Target: Polymerase nucleotidyl transferase domain-containing protein from Actinomycetes, possibly a single domain of it.

Target sequence: MTIDFDTLMPQLRALCEKYDVVELSVFGSVARGSDGPDSDVDLLYLLKPDTQIGLEFFGFQEELEDLLGRKVDVVPKKYLHWFIRDAVLAEAKDLHVAA

Starting antibody Fv, with heavy (HC) and light (LC) chains each numbered sequentially: VH: QVQLVQSGAEVKKPGSSVKVSCKASGGTFSKSLVSWVRQAPGQGLEWMGWIIPDYGITNYAQKFQGRVIITADESSNTAYMELNSLKSEDTAVYYCAKGRVNLIENSSQGGGLDFPIWGQGTMVTVSS VL: DIVLTQTPLSLPVSLGDQASISCRSSQSLLQSDGNTYLHWYLQKPGQSPKLLIYKVSNRASGVPDRFSGSGSGTDFTLKISRVEAEDLGVYFCSQVTYDGVYTFGAGTKLELK

Backbone model:
Amino acid sequence: MTIDFDTLMPQLRALCEKYDVVELSVFGSVARGSDGPDSDVDLLYLLKPDTQIGLEFFGFQEELEDLLGRKVDVVPKKYLHWFIRDAVLAEAKDLHVAA
Amino acid sequence: QVQLVQSGAEVKKPGSSVKVSCKASGGTFSKSLVSWVRQAPGQGLEWMGWIIPDYGITNYAQKFQGRVIITADESSNTAYMELNSLKSEDTAVYYCAKGRVNLIENSSQGGGLDFPIWGQGTMVTVSS
Amino acid sequence: DIVLTQTPLSLPVSLGDQASISCRSSQSLLQSDGNTYLHWYLQKPGQSPKLLIYKVSNRASGVPDRFSGSGSGTDFTLKISRVEAEDLGVYFCSQVTYDGVYTFGAGTKLELK
Repeated sequence: MTIDFDTLMPQLRALCEKYDVVELSVFGSVARGSDGPDSDVDLLYLLKPDTQIGLEFFGFQEELEDLLGRKVDVVPKKYLHWFIRDAVLAEAKDLHVAA
Repeated sequence: QVQLVQSGAEVKKPGSSVKVSCKASGGTFSKSLVSWVRQAPGQGLEWMGWIIPDYGITNYAQKFQGRVIITADESSNTAYMELNSLKSEDTAVYYCAKGRVNLIENSSQGGGLDFPIWGQGTMVTVSS
Repeated sequence: DIVLTQTPLSLPVSLGDQASISCRSSQSLLQSDGNTYLHWYLQKPGQSPKLLIYKVSNRASGVPDRFSGSGSGTDFTLKISRVEAEDLGVYFCSQVTYDGVYTFGAGTKLELK
């Protein structure tokens, strides 16, 4: 079944704020609505400028998996490969954008 | 060693559709770029499009935009190419080909965006 | 789309000859990451294409060192130092750049005189 992001939005926002994530988007089969129950959730993230990533950032993926009940792949937008950048960005759907 | 095994030859009428399958054997499509390339009799290679099965992300050659649909089923390690509104000039051998892809720029893991592994080809004949 | 022009289209040789095949692109293939994604394939009669050279000059696994690739920008060359019978077939160059679109050259047929 498709993930209900609207219901989970408060917890997603809280996780993003905890880890200094200013943008979180979904792409891939979940973004297109073609996902199955076992599909990975592919997330694109952007950190606050000058954020240093420590070992604690591994917890972001784990907490997202706990929240969504699915395997999660977190991909940094800043280092997205040029080969797929336009294709990923064209289908990505924002879940969180900090003001 | 990963092998790509394609579905068998097909004979089609103009205006119909064809769907060719490409199954990975001895491996998976994880972190893979899967491309479809065709070759008309006596002609060169023509790229049609690719898919990254992990994410379902596709890109199509402009010539085929609107007629080709490339999909993948991760659970069966199978990619598909569907070509609609067939014409006689679509008579060709259709190849699937696979290489590595990484979403994050990393020179130590980066493939060449080349295709080291090819299927055996599927002949599609479009005739009245 | 980036056009790749191969010359010659037909290259008759004797076994043991050196062979040289040119691929010229309609625009520079240098990417922002400093790489050039120009590849060479060999298709022997009745077979699928086989990767020979990736990223201009890197030999694929199992490819003999008599094959070498060179070039930059818009001009690329595949050389075979001593042609063997197993080298006969059609050679294609291929590229991908910023828009993720692949193109192939028209092919060069390496054949016996």

Every structure and outcome here came from prediction, not from laboratory measurement.

## Candidate 1

Phenylalanine was put in place of LC Tyr98, which grazed target Trp82. With this substitution, the predicted hold on the target matched that of the parent (the best design so far), which was kept. Phe98 also just brushed Trp82, so the hydroxyl seemed dispensable.

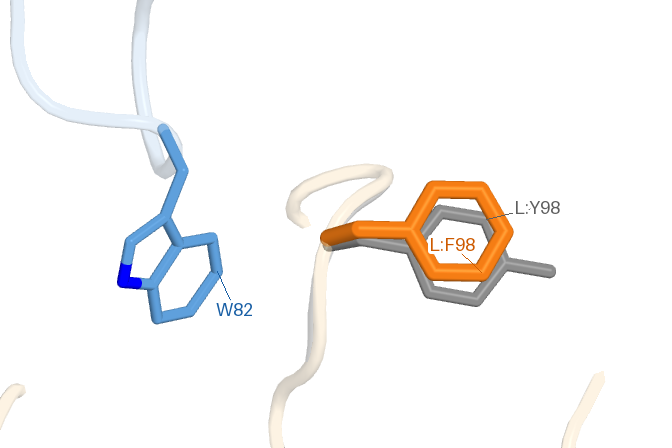
LC Tyr98 (gray) to phenylalanine (orange), beside target Trp82 (blue). Each close-up shows one of several predicted models, with close polar atoms joined by dashes; the description keeps to bonds found in a majority of the models.

## Candidate 2

Histidine replaced the same peripheral LC Tyr98. The comparison came out about even, and the parent stayed. His98 skimmed target Trp82 and Asp86, probably too lightly for its polarity to matter.

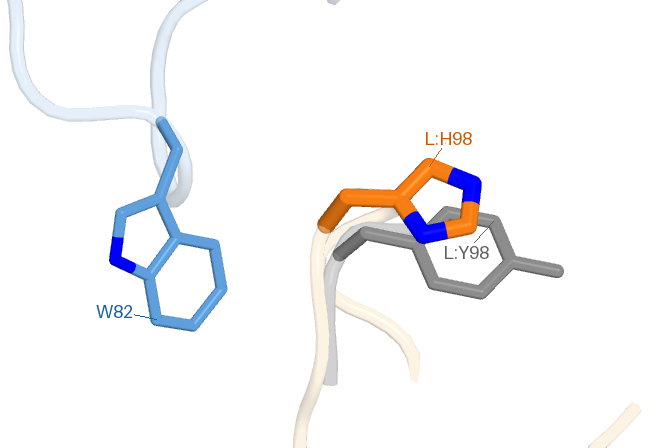
LC Tyr98 to histidine, beside target Trp82.

## Candidate 3

Valine replaced HC Ile104, a CDR-H3 residue resting on target Pro76. Modelling suggested essentially unchanged recognition, so valine was not adopted. It still met Pro76 and also touched target Tyr79, so a smaller branched side chain apparently sufficed.

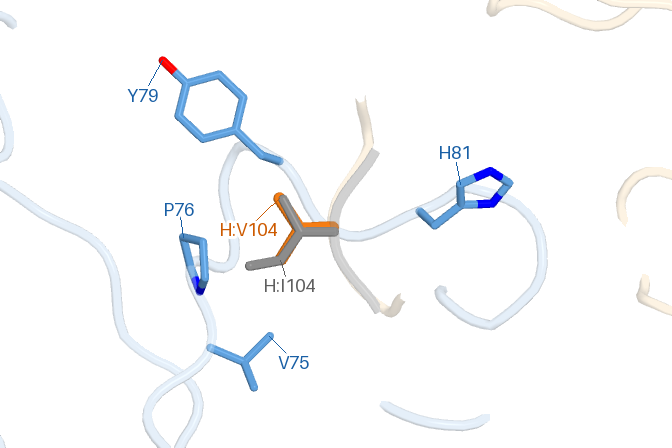
HC Ile104 to valine, with target Pro76 and Tyr79.

## Candidate 4

This candidate had alanine in place of HC Tyr55, arginine in place of HC Leu113 and tryptophan in place of LC Tyr102. Tyr55 had packed against target Phe27 and Asp42 and hydrogen-bonded to Asp73 and, through backbone, Arg32. Leu113 had lain against target Trp82 and Phe83, and Tyr102 against Phe83.

Afterwards the binder was predicted to hold more loosely than the parent, and the set was dropped. No reliable pose emerged. Disturbed packing around Phe83 was plausible, but no single substitution could be blamed.

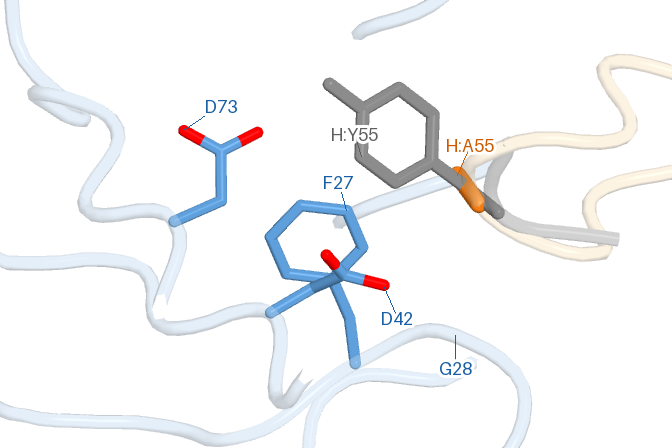
HC Tyr55 to alanine, laid onto the parent's pose, with target Phe27, Asp42 and Asp73.

## Candidate 5

Phenylalanine replaced HC Trp50, leucine replaced HC Val101, and phenylalanine replaced LC Tyr98. The first two positions had packed against target Phe83, while the third grazed Trp82. Relative to the parent, this was a poorer predicted binder and was discarded. Its placement on the target was uncertain. Since Phe98 alone had been neutral, suspicion fell on one or both HC substitutions.

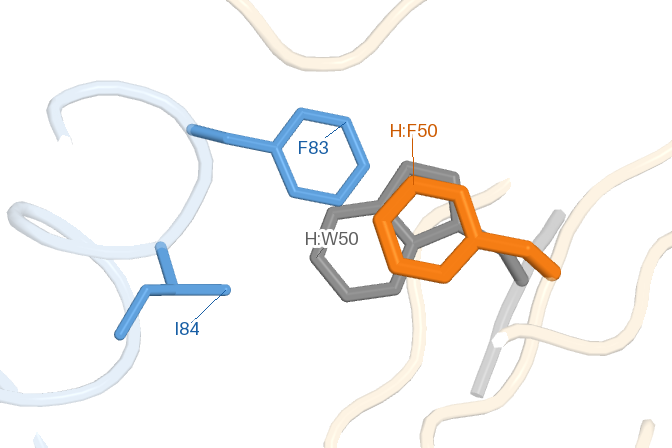
HC Trp50 to phenylalanine, with target Phe83 and Ile84.

## Candidate 6

Tyrosine replaced LC Gly100, a CDR-L3 residue in faint contact with target Phe83. With tyrosine present, the predicted hold loosened, and glycine stayed. The complex could not be modelled with confidence; perhaps a rigid ring crowded the target's aromatic loop.

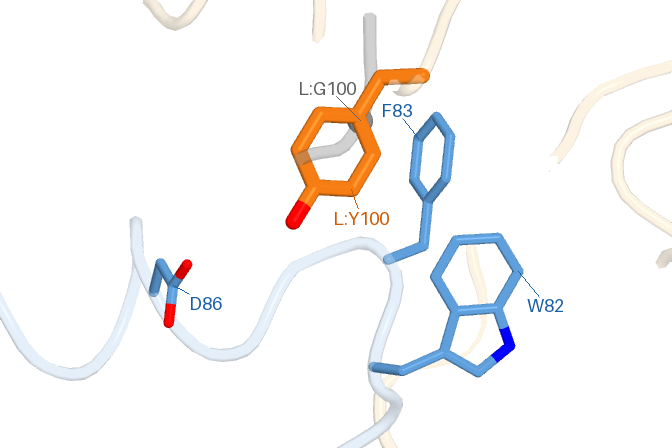
LC Gly100 to tyrosine, with target Trp82, Phe83 and Asp86.

## Candidate 7

Glutamine replaced LC Thr97, which lay at the fringe of target Trp82. The result was roughly equivalent to the parent and was not kept. Gln97 was just as marginal a contact, which probably explained the indifference.

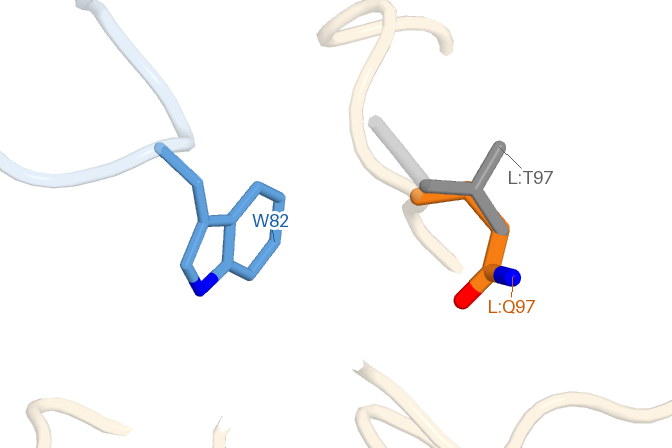
LC Thr97 to glutamine, beside target Trp82.

## Candidate 8

Lysine replaced LC Gly100, again at the edge of target Phe83. Modelling suggested enhanced recognition, and this became the parent.

Lys100 packed against both Trp82 and Phe83. Its slender, flexible chain could probably lie along the rings where tyrosine could not, and its charge may have suited nearby target Asp86, though no salt bridge appeared. HC Ile52 gained contact with Phe83, and LC Tyr37 a hydrogen bond to target His81. Meanwhile HC Tyr55, Ile57 and Val101 lost their links to target Asp73, Phe27 and Phe83, respectively.

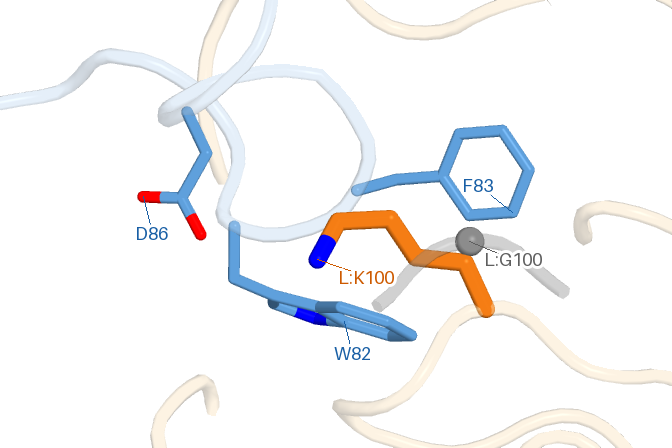
LC Gly100 to lysine, with target Trp82, Phe83 and Asp86.

## Candidate 9

Leucine replaced HC Tyr55, arginine replaced HC Ile104, and glycine returned in place of LC Lys100. Tyr55 had contacted target Phe27, Gly28, Arg32 and Asp42, Ile104 had touched Pro76, and Lys100 had covered Trp82 and Phe83. The predicted grip was looser than the parent's, and the set was rejected.

Leu55 met target Phe27 and Ile84 and kept the backbone bond to Arg32. Arg104 formed a salt bridge with target Asp73, bonded to the Val74 backbone and packed against Val75 and Pro76. Gly100, however, hardly reached Phe83. Losing the lysine may have outweighed the new contacts, although the effects were not separated.

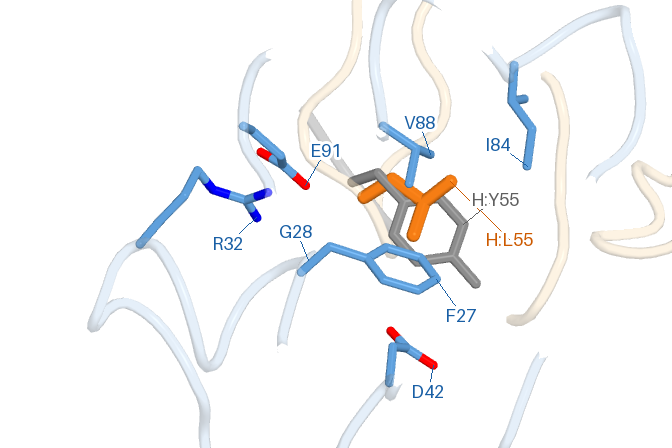
HC Tyr55 to leucine, with target Phe27, Arg32, Asp42 and Ile84.

## Candidate 10

Isoleucine replaced LC Lys100 against target Trp82 and Phe83. This made a poorer predicted binder, so lysine remained. Ile100 touched both rings too, while HC Ile52 lost Phe83 and HC Tyr55 regained its bond to target Asp73. Hydrophobic contact alone seemed insufficient: lysine's reach, flexibility or charge probably counted.

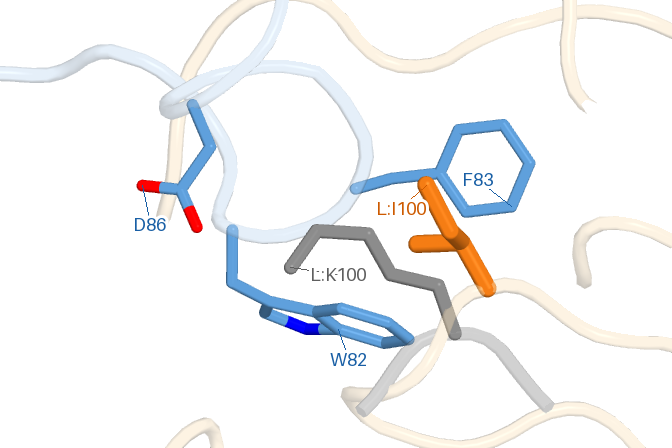
LC Lys100 to isoleucine, with target Trp82, Phe83 and Asp86.

## Candidate 11

Arginine alone replaced HC Leu113, which packed against target Trp82 and Phe83. The predicted hold loosened sharply, and leucine was retained. No dependable pose was found. A bulky, charged group probably fitted badly in this nonpolar contact, which could also account for candidate 4.

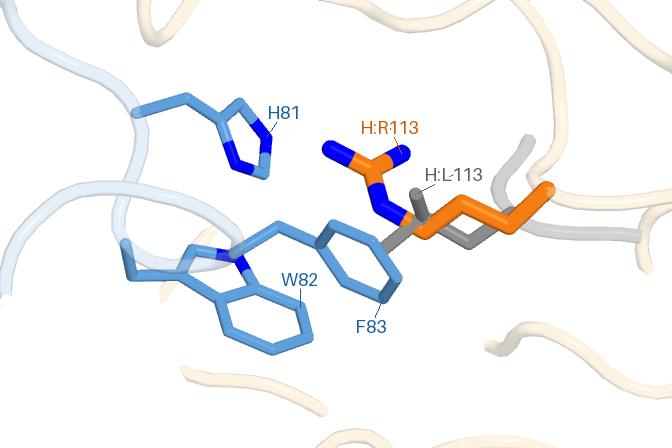
HC Leu113 to arginine, with target His81, Trp82 and Phe83.

## Candidate 12

Phenylalanine replaced LC Tyr37, a CDR-L1 residue that hydrogen-bonded to target His81 and packed against Trp82. It compared unfavorably with the parent and was dropped. Phe37 kept the packing but lacked the hydroxyl needed for the bond, the likely cause. LC Asp33 also stopped packing against Trp82.

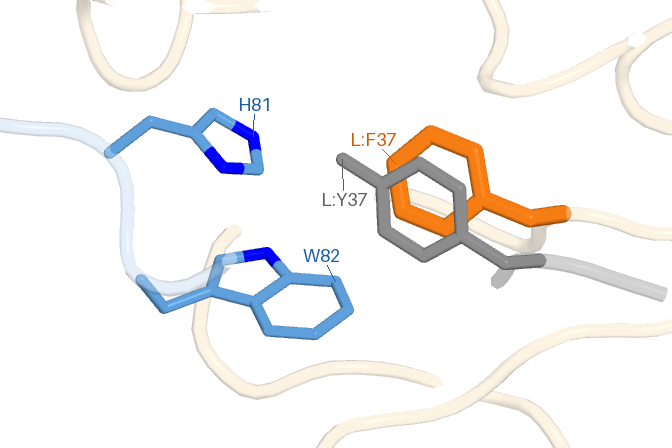
LC Tyr37 to phenylalanine, with target His81 and Trp82.

## Candidate 13

Threonine replaced HC Glu105, tyrosine replaced LC Asp33, and phenylalanine replaced LC Tyr37. Glu105 had paired backbones with target Tyr79, touched His81 and formed a salt bridge with Arg85. Asp33 and Tyr37 had both bonded to His81 and packed against Trp82, to which Asp33 also bonded.

Modelling suggested greatly hindered recognition, and the parent stood. The pose was unresolved. Removing several polar partners of one loop probably compounded the cost already seen with Phe37.

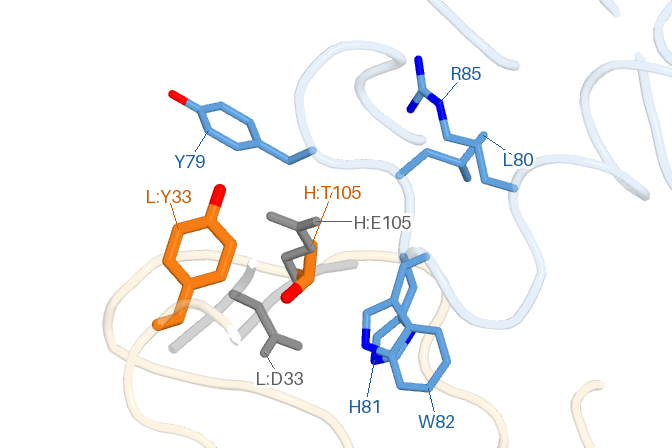
HC Glu105 to threonine and LC Asp33 to tyrosine, with target Tyr79, His81, Trp82 and Arg85.

## Candidate 14

Proline replaced HC Asn102, which lay against target His81. The binder was then predicted to hold more tightly, and it became the parent. Pro102 kept the His81 contact, and LC Lys100 gained a hydrogen bond to the target Phe83 backbone. Proline's restricted backbone may have steadied CDR-H3 in its bound shape.

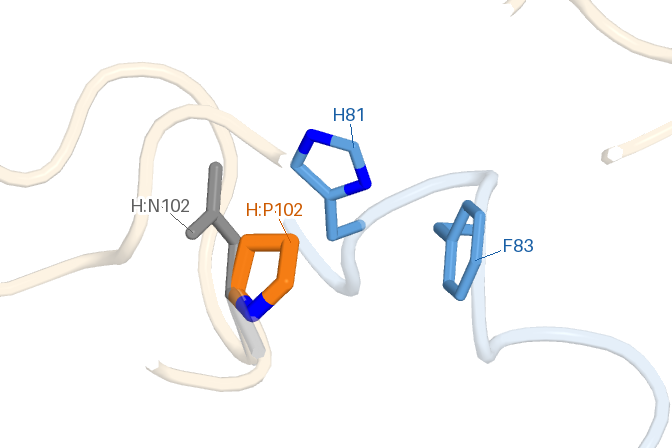
HC Asn102 to proline, with target His81 and Phe83.

## Candidate 15

Glycine replaced HC Tyr55, leucine replaced HC Val101, and valine replaced HC Ile104. In the parent, these had touched target Phe27 and Glu91, Ile84, and Pro76, respectively. The combination was a better predicted binder and was carried forward.

Leu101 reached Phe83 as well as Ile84, Val104 stayed on Pro76, and Gly55 only grazed target Arg32. HC Asp54 traded its backbone bond to Arg32 for a salt bridge, though it came near the like-charged target Asp42, and HC Ile52 lost Phe83. Fuller hydrophobic packing or a freer CDR-H2 might have helped, but neither was isolated.

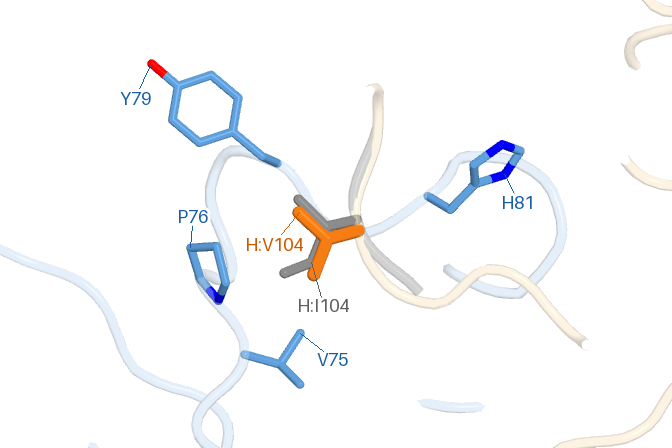
HC Ile104 to valine, with target Val75, Pro76 and Tyr79.

## Resulting design

Candidate 15 was the best overall, predicted to bind far better than the start, with a confidently modelled interface. It carried LC Lys100 and HC Gly55, Leu101, Pro102 and Val104.

Final sequence: VH: QVQLVQSGAEVKKPGSSVKVSCKASGGTFSKSLVSWVRQAPGQGLEWMGWIIPDGGITNYAQKFQGRVIITADESSNTAYMELNSLKSEDTAVYYCAKGRLPLVENSSQGGGLDFPIWGQGTMVTVSS VL: DIVLTQTPLSLPVSLGDQASISCRSSQSLLQSDGNTYLHWYLQKPGQSPKLLIYKVSNRASGVPDRFSGSGSGTDFTLKISRVEAEDLGVYFCSQVTYDKVYTFGAGTKLELK

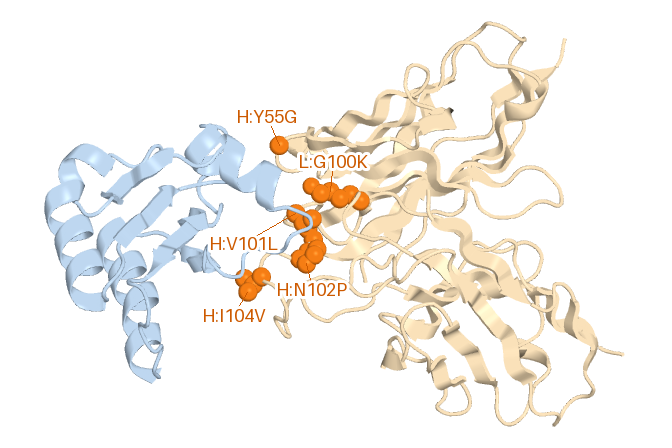
The final complex, with the target pale blue, the binder pale orange and side chains differing from the start as orange spheres.

## What the target wanted

The predictions favored enclosing the target loop from Tyr79 to Ile84, especially Trp82 and Phe83. Hydrophobic HC Leu33, Trp50, Leu101 and Leu113 surrounded Phe83, and long, flexible LC Lys100 added packing and a hydrogen bond. Polar partners completed the grip: LC Tyr37 for His81, LC Asp33 for Trp82, and HC Glu105 for Arg85. CDR-H3, with proline at 102, paired its backbone with the loop through Leu103 and Glu105.

Off the loop, HC Lys31 formed salt bridges with target Asp40, Asp42 and Asp73, and HC Asp54 with Arg32, though neither position was varied. HC 55 did not require an aromatic ring, HC 104 accepted isoleucine or valine, and LC 97 and 98 tolerated the changes tried.

The predictions disfavored arginine at HC 113, glycine, tyrosine or isoleucine at LC 100, and removing the LC Tyr37 hydroxyl, particularly along with neighboring polar contacts.